The surface this binder covers on bacterial RNA pyrophosphohydrolase consists of one helix and nearby loops, where acidic side chains and arginines lie alongside a phenylalanine and a leucine. The binder is a 65-residue helical minibinder that meets this surface with its second and third helices and the loop leading into the second.

Target sequence: MIRPSSTQPPEPESSQGSGAPPLRHVARALVFDPQDRLLLIAYEAQRPIDPSRPEERTFWFMPGGGLEPGESHAQACLRELGEEIGVFDAEIGPQVAACDGPFFLFPKPRDARERYFVVRLPSDEVDTSRLAETEDSTVLGTRWWTLDELEASGERIEPAGLARLARRIASGERPEPPVTLTWHQV

Starting binder: MLSRSEMEELFRESARYFGNPEALAEIFRILREEHGFTREQLWRFYEALRHYRRYGDLDLRRFFR

A model of the two together, with the target as the first chain:
């Protein structure tokens, strides 16, 4: 049993002719260590992310995944942190952001409905040894990013605006209402 | 250190709180901090709870081998 970045099955098959990718409800966490580094998971994209650099296929996401039937977003966050980074006792903080819309870097496109929560860990001790490829992507690894690294990075960090949001939260801000983020434009 | 029967009782109690993430996190903290659970043991406890949520089946033998 390995589902470290769980993806929900596609919506029940109700129409072949819709053309729209299936809705997928997701909870993810901005996971901070005591030094305000942010934990991200690297995935291999199914196509080049930047046409001018076709070999660059890495994008970075927060830990998290799709809701299972009957779960709240907080329950999904807690389950996914256990599965993906071996943290079973996280306090799931408030929702601080959301990102809605189709996302195409996974093998199966999805119309995502993502809600993002703050989690602060007492150390950087995590266990990512059980991370496994989801049906829609290939996990490449994990990294603790300093906020300066995130803001300066040329790598694809999704969604757009995540680095600035992380800085705001690390400075003590609690966005209310939650910030709306968007996927990067091509 | 918990006996097998104590583990079974704690598991049944934990399953009652599966829908409450704060209570479940507290249980896992107690297992780690007070009972010395290793990360592997926490994984196995979690797998048994996840199996229960998915199938309604409390088979603790998959947890204990």
């Amino acid at each position: 049993m390995i589902r470290p970045s769980s993806t929900q099955p596609p919506e029940p098959e109700s129409s072949q002719g819709s053309g729209a990718p299936p809705l997928r409800h997701v909870a993810r966490a901005l996971v901070f260590d005591p030094q305000d580094r942010l934990l991200l998971i690297a995935y291999e994209a199914q196509r080049p992310i930047d046409p001018s650099r076709p070999e660059e296929r890495t994008f970075w996401f927060m830990p998290g995944g799709g809701l299972e039937p009957g779960e709240s977003h907080a329950q999904a966050c807690l389950r996914e942190l256990g599965e993906e980074i071996g943290v079973f006792d996280a306090e799931i903080g408030p929702q601080v952001a959301a990102c809605d819309g189709p996302f195409f870097l996974f093998p199966k496109p999805r119309d995502a409905r993502e809600r993002y929560f703050v989690v602060r860990l007492p150390s950087d001790e995590v266990d990512t040894s059980r991370l496994a490829e989801t049906e829609d992507s290939t996990v490449l690894g994990t990294r603790w990013w300093t906020l300066d690294e995130l803001e300066a990075s040329g790598e694809r960090i999704e969604p757009a605006g995540l680095a600035r949001l992380a800085r705001r939260i690390a400075s003590g801000e609690r966005p209310e209402p939650p910030v709306t983020l968007t996927w990067h434009q091509v | 250190m918990l006996s097998r029967s104590e583990m079974e009782e704690l598991f049944r109690e934990s399953a009652r709180y599966f829908g409450n993430p704060e209570a479940l996190a507290e249980i896992f903290r107690i297992l780690r901090e007070e009972h010395g659970f290793t990360r592997e043991q926490l994984w196995r406890f979690y797998e048994a709870l996840r199996h229960y949520r998915r199938y309604g089946d409390l088979d603790l033998r998959r947890f204990f081998r």

All structures and binding outcomes here are computer predictions, and none has been measured. Each round makes mutations in the template, meaning the best binder so far, which is replaced only when a variant is predicted to bind better.

Round 1. Suppose Ala25, in the binder's second helix, is mutated to Val. Would this make a poorer binder?

Result: Yes, a poorer one is predicted. Ala25 rests against the target's Asp89, whereas the variant has no reliable binding pose. The branched side chain may be too bulky for this spot.

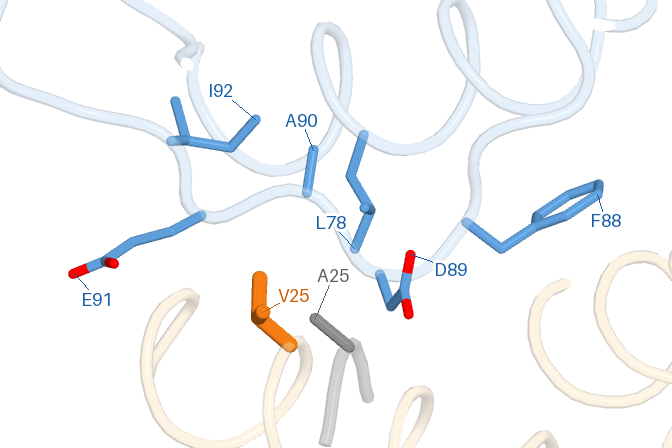
Ala25 to Val near target Phe88 and Asp89, with the old side chain gray, the new one orange and target residues blue. These views use one predicted model apiece and draw its polar contacts as dashes; some don't hold up in repeat predictions, and the text doesn't count them.

Round 2. Would you rate Arg4 to Glu, Trp43 to Arg and Tyr46 to Phe, taken together, as positive, negative or null for affinity?

Result: Most likely null, by prediction. Position 4, in the first helix, makes no lasting contact either way. In the third helix, Trp43 lies against target Gly82, Glu83, Phe88 and Arg130. Arg43 still touches the last two, hydrogen-bonds to the Gly82 backbone and forms a salt bridge with target Asp127, but brings its positive charge close to Arg130. Phe46 stays against target Arg79 and Phe88 while losing the tyrosine's hydrogen bond to Glu83. Gains and losses may cancel.

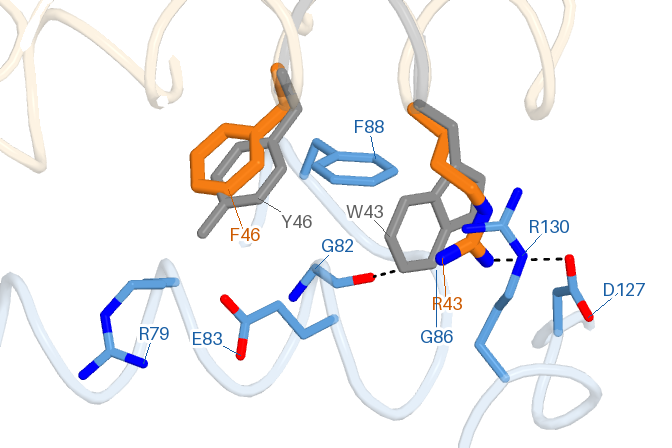
Trp43 to Arg and Tyr46 to Phe among target Arg79, Glu83, Phe88, Asp127 and Arg130.

Round 3. Might a variant with Arg32 to Tyr, Trp43 to Glu and Tyr46 to Asp bind more poorly?

Result: Yes, poorer binding is expected. The template's Arg32 forms a salt bridge with target Asp89, and its Trp43 and Tyr46 rings cover target Glu83 and Phe88. The variant cannot be placed with confidence. Putting acids beside Glu83 plausibly trades packing for repulsion, though no single mutation can be blamed.

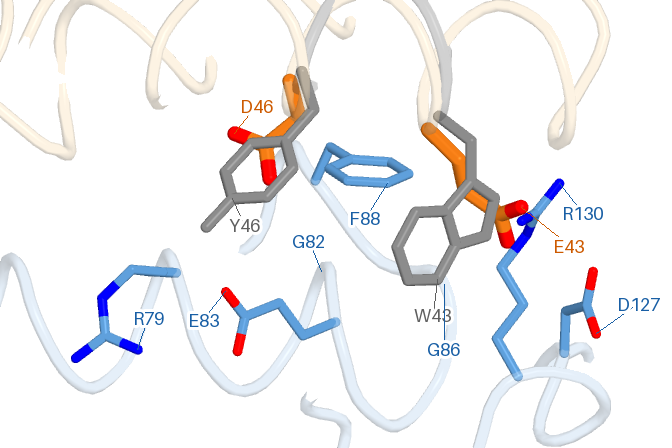
Trp43 to Glu and Tyr46 to Asp, overlaid on the template's pose, near target Glu83, Phe88 and Arg130.

Round 4. Is the Phe28 to His variant worth synthesizing for tighter binding?

Result: No, it is predicted to bind worse. Phe28, in the second helix, sits against the target's Phe88, and no dependable pose emerges with histidine. A smaller, more polar ring is probably a poorer partner for that hydrophobic side chain.

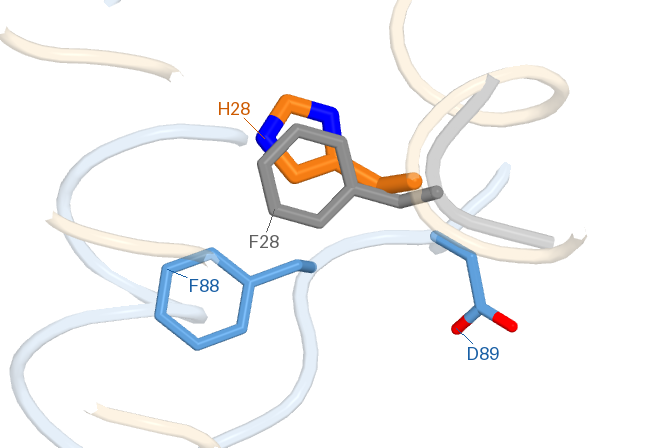
Phe28 to His beside target Phe88 and Asp89.

Round 5. What happens to binding if you introduce Ile30 to Thr, Trp43 to Arg and Arg50 to Met?

Result: Predicted binding stays put. Position 30 has no stable contact before or after. Arg43 retains the tryptophan's contacts with target Phe88 and Arg130, despite sharing the latter's charge, and hydrogen-bonds to the target backbone at Glu83 and Asp127. Met50 gives up salt bridges to target Glu68 and Glu83 and only grazes Arg79. New links may compensate, from binder Arg29 to the target's Asp89 backbone and from binder Glu47 to target Arg130.

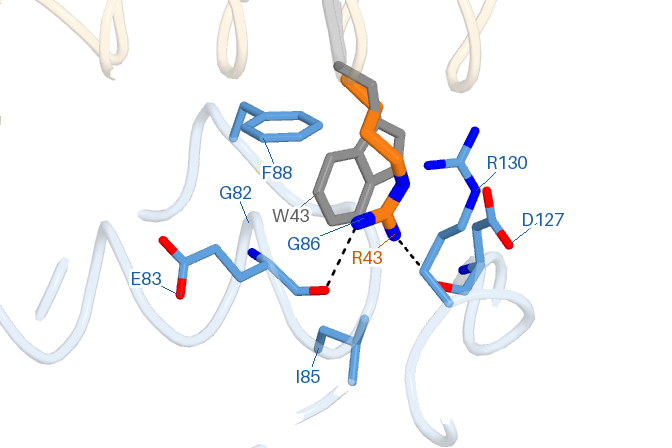
Trp43 to Arg among target Glu83, Phe88, Asp127 and Arg130.

Round 6. Would dropping Arg32 to His from a test panel mean missing a better binder?

Result: No, computed binding declines. Arg32 pairs with target Asp89 from the second helix, and the variant's placement is uncertain. Histidine, shorter and mostly uncharged, probably cannot maintain that salt bridge.

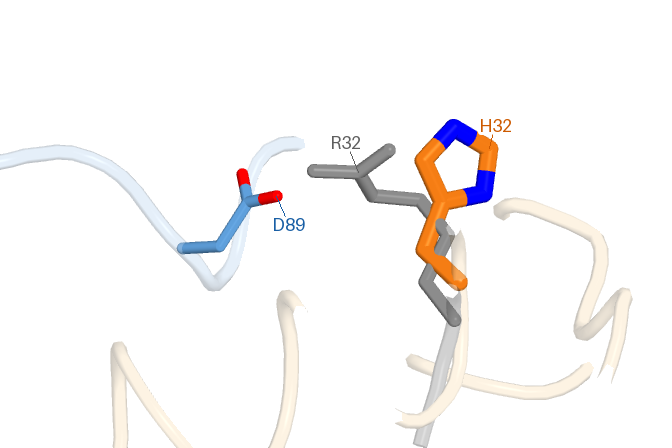
Arg32 to His beside target Asp89.

Round 7. Suppose the third helix carries Trp43 to Tyr, Glu47 to Phe and Arg50 to Tyr. Would binding be poorer?

Result: Yes, the prediction is poorer. The template's broad Trp43 contact and its Arg50 salt bridges are both disturbed, while Glu47 has no steady partner to lose. With no trustworthy pose for the variant, the three effects cannot be separated.

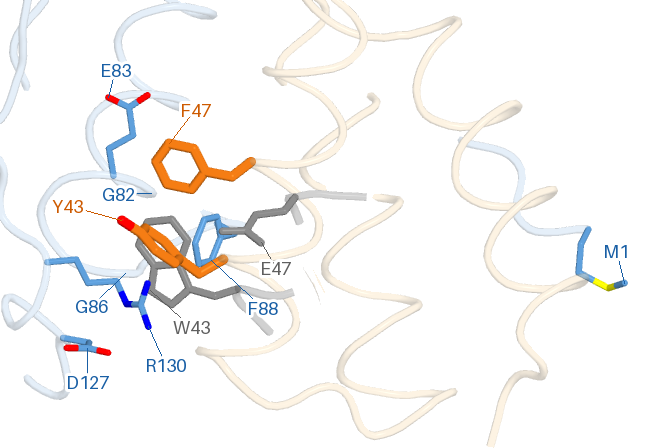
Trp43 to Tyr and Glu47 to Phe near target Glu83, Phe88 and Arg130.

Round 8. Is Arg50 to Met, on its own, positive, negative or null for affinity?

Result: Null is the likeliest prediction. Methionine cannot reproduce the arginine's salt bridges to target Glu68 and Glu83, which suggests they add little overall from this position. The variant's pose is too uncertain to show what replaces them.

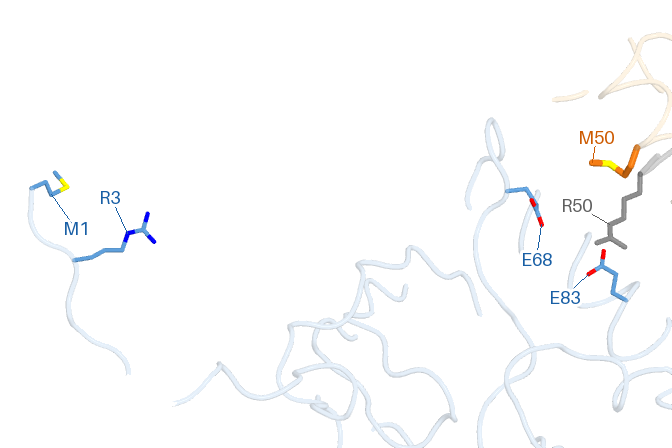
Arg50 to Met near target Glu68 and Glu83.

Round 9. Might Phe18 to Tyr, Phe28 to Trp and Arg53 to Leu together weaken binding?

Result: Yes, weaker binding is expected. In the template, the backbone of loop residue Phe18 hydrogen-bonds to target Gln75, Phe28 meets target Phe88, and Arg53 has no regular partner. The variant finds no convincing pose. Together with round 4, this hints that position 28 suits phenylalanine, although the other mutations could be responsible.

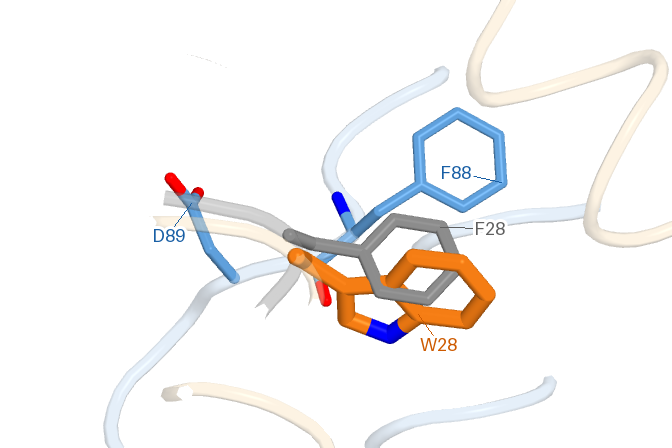
Phe28 to Trp beside target Phe88 and Asp89.

Round 10. Is the Glu47 to Ile variant worth making for tighter binding?

Result: No, it is modelled as binding worse. Glu47 makes no persistent target contact in the template and the variant cannot be reliably positioned, so the contacts do not explain the loss.

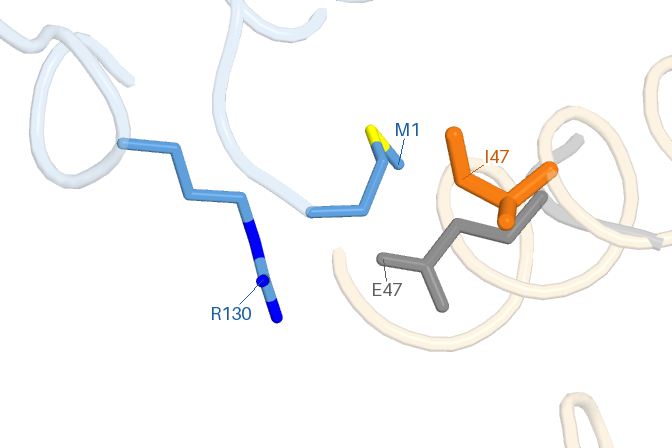
Glu47 to Ile, overlaid on the template's pose, near target Met1 and Arg130.

Round 11. What happens to binding with Arg53 to Ala, in the third helix?

Result: Computed binding stays about level. The binder shifts on the target, but neither side chain at position 53 holds a contact. The starting design remains the template.

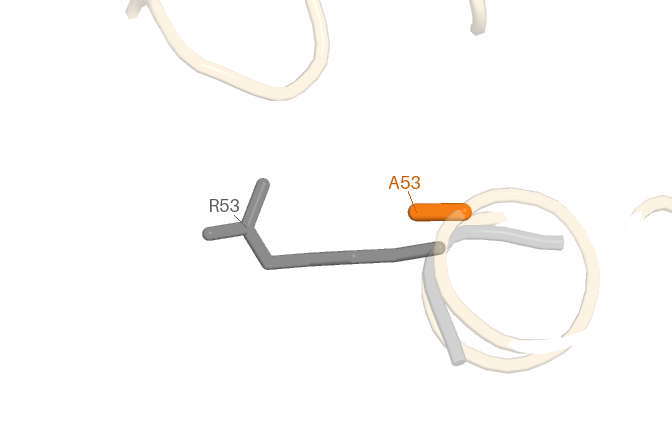
Arg53 to Ala, with the old binder overlaid on the new pose and no target residue near enough to draw.

Round 12. Would leaving out the combination of Gly19 to Arg, Tyr46 to Phe and Arg50 to Asn mean missing a better binder?

Result: Yes, keep it; it is predicted to bind far better. In the loop, the backbone hydrogen bond from Gly19 to target Gln75 gives way to light contact between Arg19 and target Gly70 and Gln75. Phe46 loses the hydrogen bond to target Glu83 but adds Gly82 to its packing against Arg79, Glu83 and Phe88. Asn50 leans on target Arg79 instead of bridging to Glu68 and Glu83.

Elsewhere, binder Arg39 loses its hydrogen bond to the target's Gly86 backbone, while binder Arg53 now forms salt bridges with target Glu68 and Glu71, despite lying close to Arg79. A shorter residue at 50 may give Arg53 access to these acids, but no mutation can be credited alone. All three enter the new template.

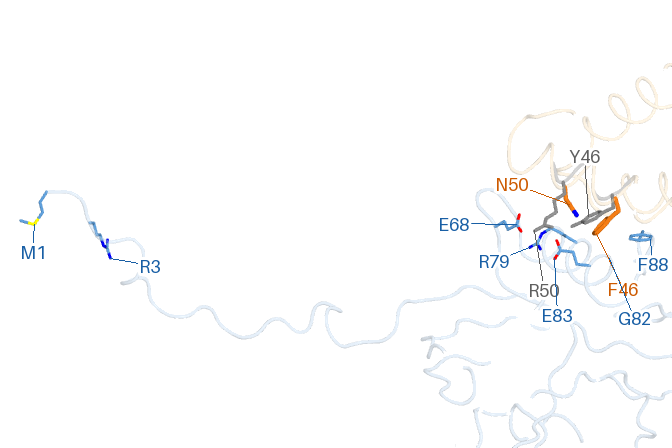
Tyr46 to Phe and Arg50 to Asn among target Glu68, Arg79, Gly82, Glu83 and Phe88.

Round 13. Suppose Leu24 to Phe, Leu42 to Ala and Phe46 to Ile are added. Would this be a poorer binder?

Result: Yes, a far poorer one is predicted. In the template, Leu24 brushes target Leu78, and both Leu42 and Phe46 press against target Phe88. The variant has no credible pose. Thinning the hydrophobic cover around Phe88 is a plausible cause, and crowding at 24 could contribute.

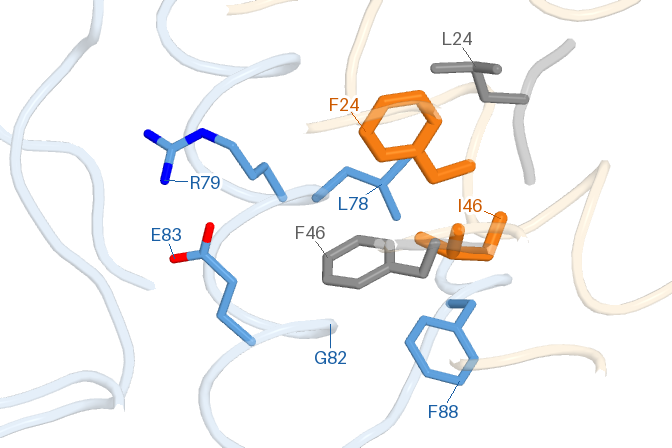
Phe46 to Ile and Leu24 to Phe, overlaid on the template's pose, near target Leu78, Arg79 and Phe88.

Round 14. How would you rate Asn50 to Met for affinity: positive, negative or null?

Result: Most likely negative, as computed. Both side chains lie against target Arg79, and binder Ala25 even gains contact with target Leu78, so the contacts offer no clear reason. A small polar residue may simply suit these charged surroundings better.

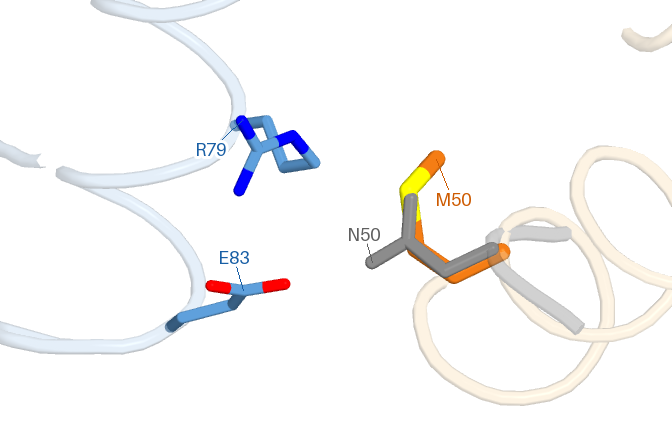
Asn50 to Met beside target Arg79 and Glu83.

Round 15. Might the Arg54 to Asn variant bind more poorly?

Result: Yes, much poorer binding is expected. In the current template, Arg54 reaches from the third helix to form salt bridges with target Glu68 and Glu83, although target Arg79 is close. The variant yields no secure pose, probably because short, neutral asparagine cannot replace those charge pairs.

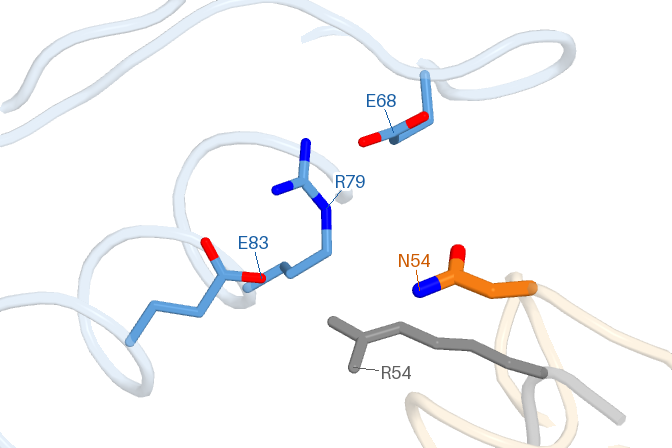
Arg54 to Asn near target Glu68, Arg79 and Glu83.

Round 16. Is Phe46 to Ile alone worth synthesizing for tighter binding?

Result: No, it is predicted to bind far worse. The Phe46 ring spans target Arg79, Gly82, Glu83 and Phe88, while the isoleucine variant has no well-defined placement. A flat ring probably fits over the glycine in a way a branched chain cannot. This mutation could by itself account for a large loss like that of round 13.

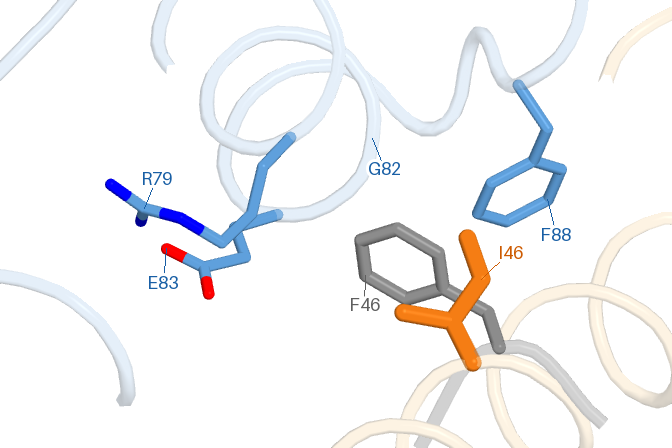
Phe46 to Ile, overlaid on the template's pose, among target Arg79, Gly82, Glu83 and Phe88.

Round 17. What happens to binding if you introduce Phe18 to His in the loop?

Result: Predicted binding increases. The backbone hydrogen bond from Phe18 to target Gln75 fades to a faint touch with His18, but the neighboring Arg19 gains a hydrogen bond to the target's Gly70 backbone. The loop may settle more favorably, and the mutation is kept.

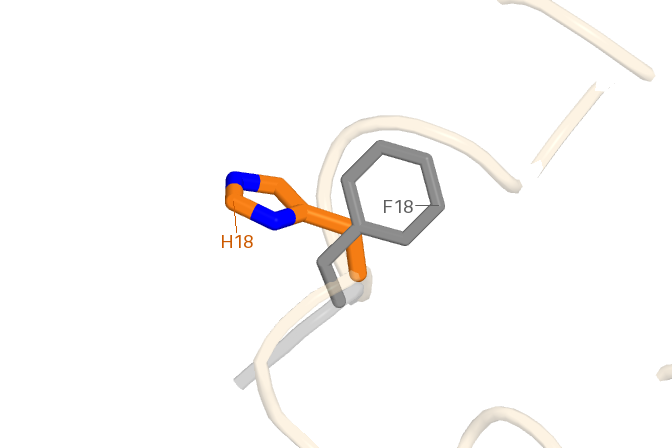
Phe18 to His, with no target residue near enough to draw.

The best design overall carries Phe18 to His, Gly19 to Arg, Tyr46 to Phe and Arg50 to Asn. It is predicted to bind far better than the start, with a confidently modelled interface.

Final binder: MLSRSEMEELFRESARYHRNPEALAEIFRILREEHGFTREQLWRFFEALNHYRRYGDLDLRRFFR

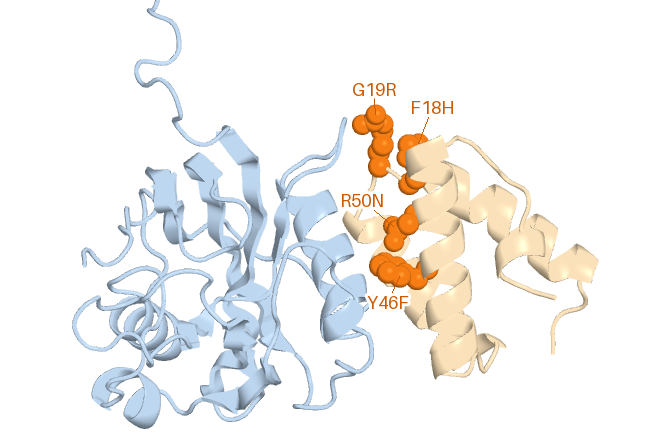
The final complex, with the target pale blue, the binder pale orange and side chains that differ from the start as orange spheres.

The predictions favor a hydrophobic cluster around the target's Phe88, built from binder Phe28, Leu42, Trp43 and Phe46. Position 46 appears to need an aromatic ring, while 43 tolerates arginine in the combinations tried. Around this cluster they favor complementary charges, especially binder Arg32 facing target Asp89 and binder Arg54 facing target Glu68 and Glu83. The final model also pairs binder Arg53 with target Glu68 and Glu71, binder Arg39 with target Asp127, and binder Glu40 and Glu47 with target Arg130. In the improved binder, asparagine is preferred to methionine at 50, and histidine to phenylalanine at 18, beside Arg19.

The predictions argue against valine at 25, histidine at 28, isoleucine at 46 or 47, and shorter, uncharged replacements for Arg32 or Arg54. Acids at 43 and 46 and tryptophan at 28 also look unfavorable, though that evidence comes only from combined mutations.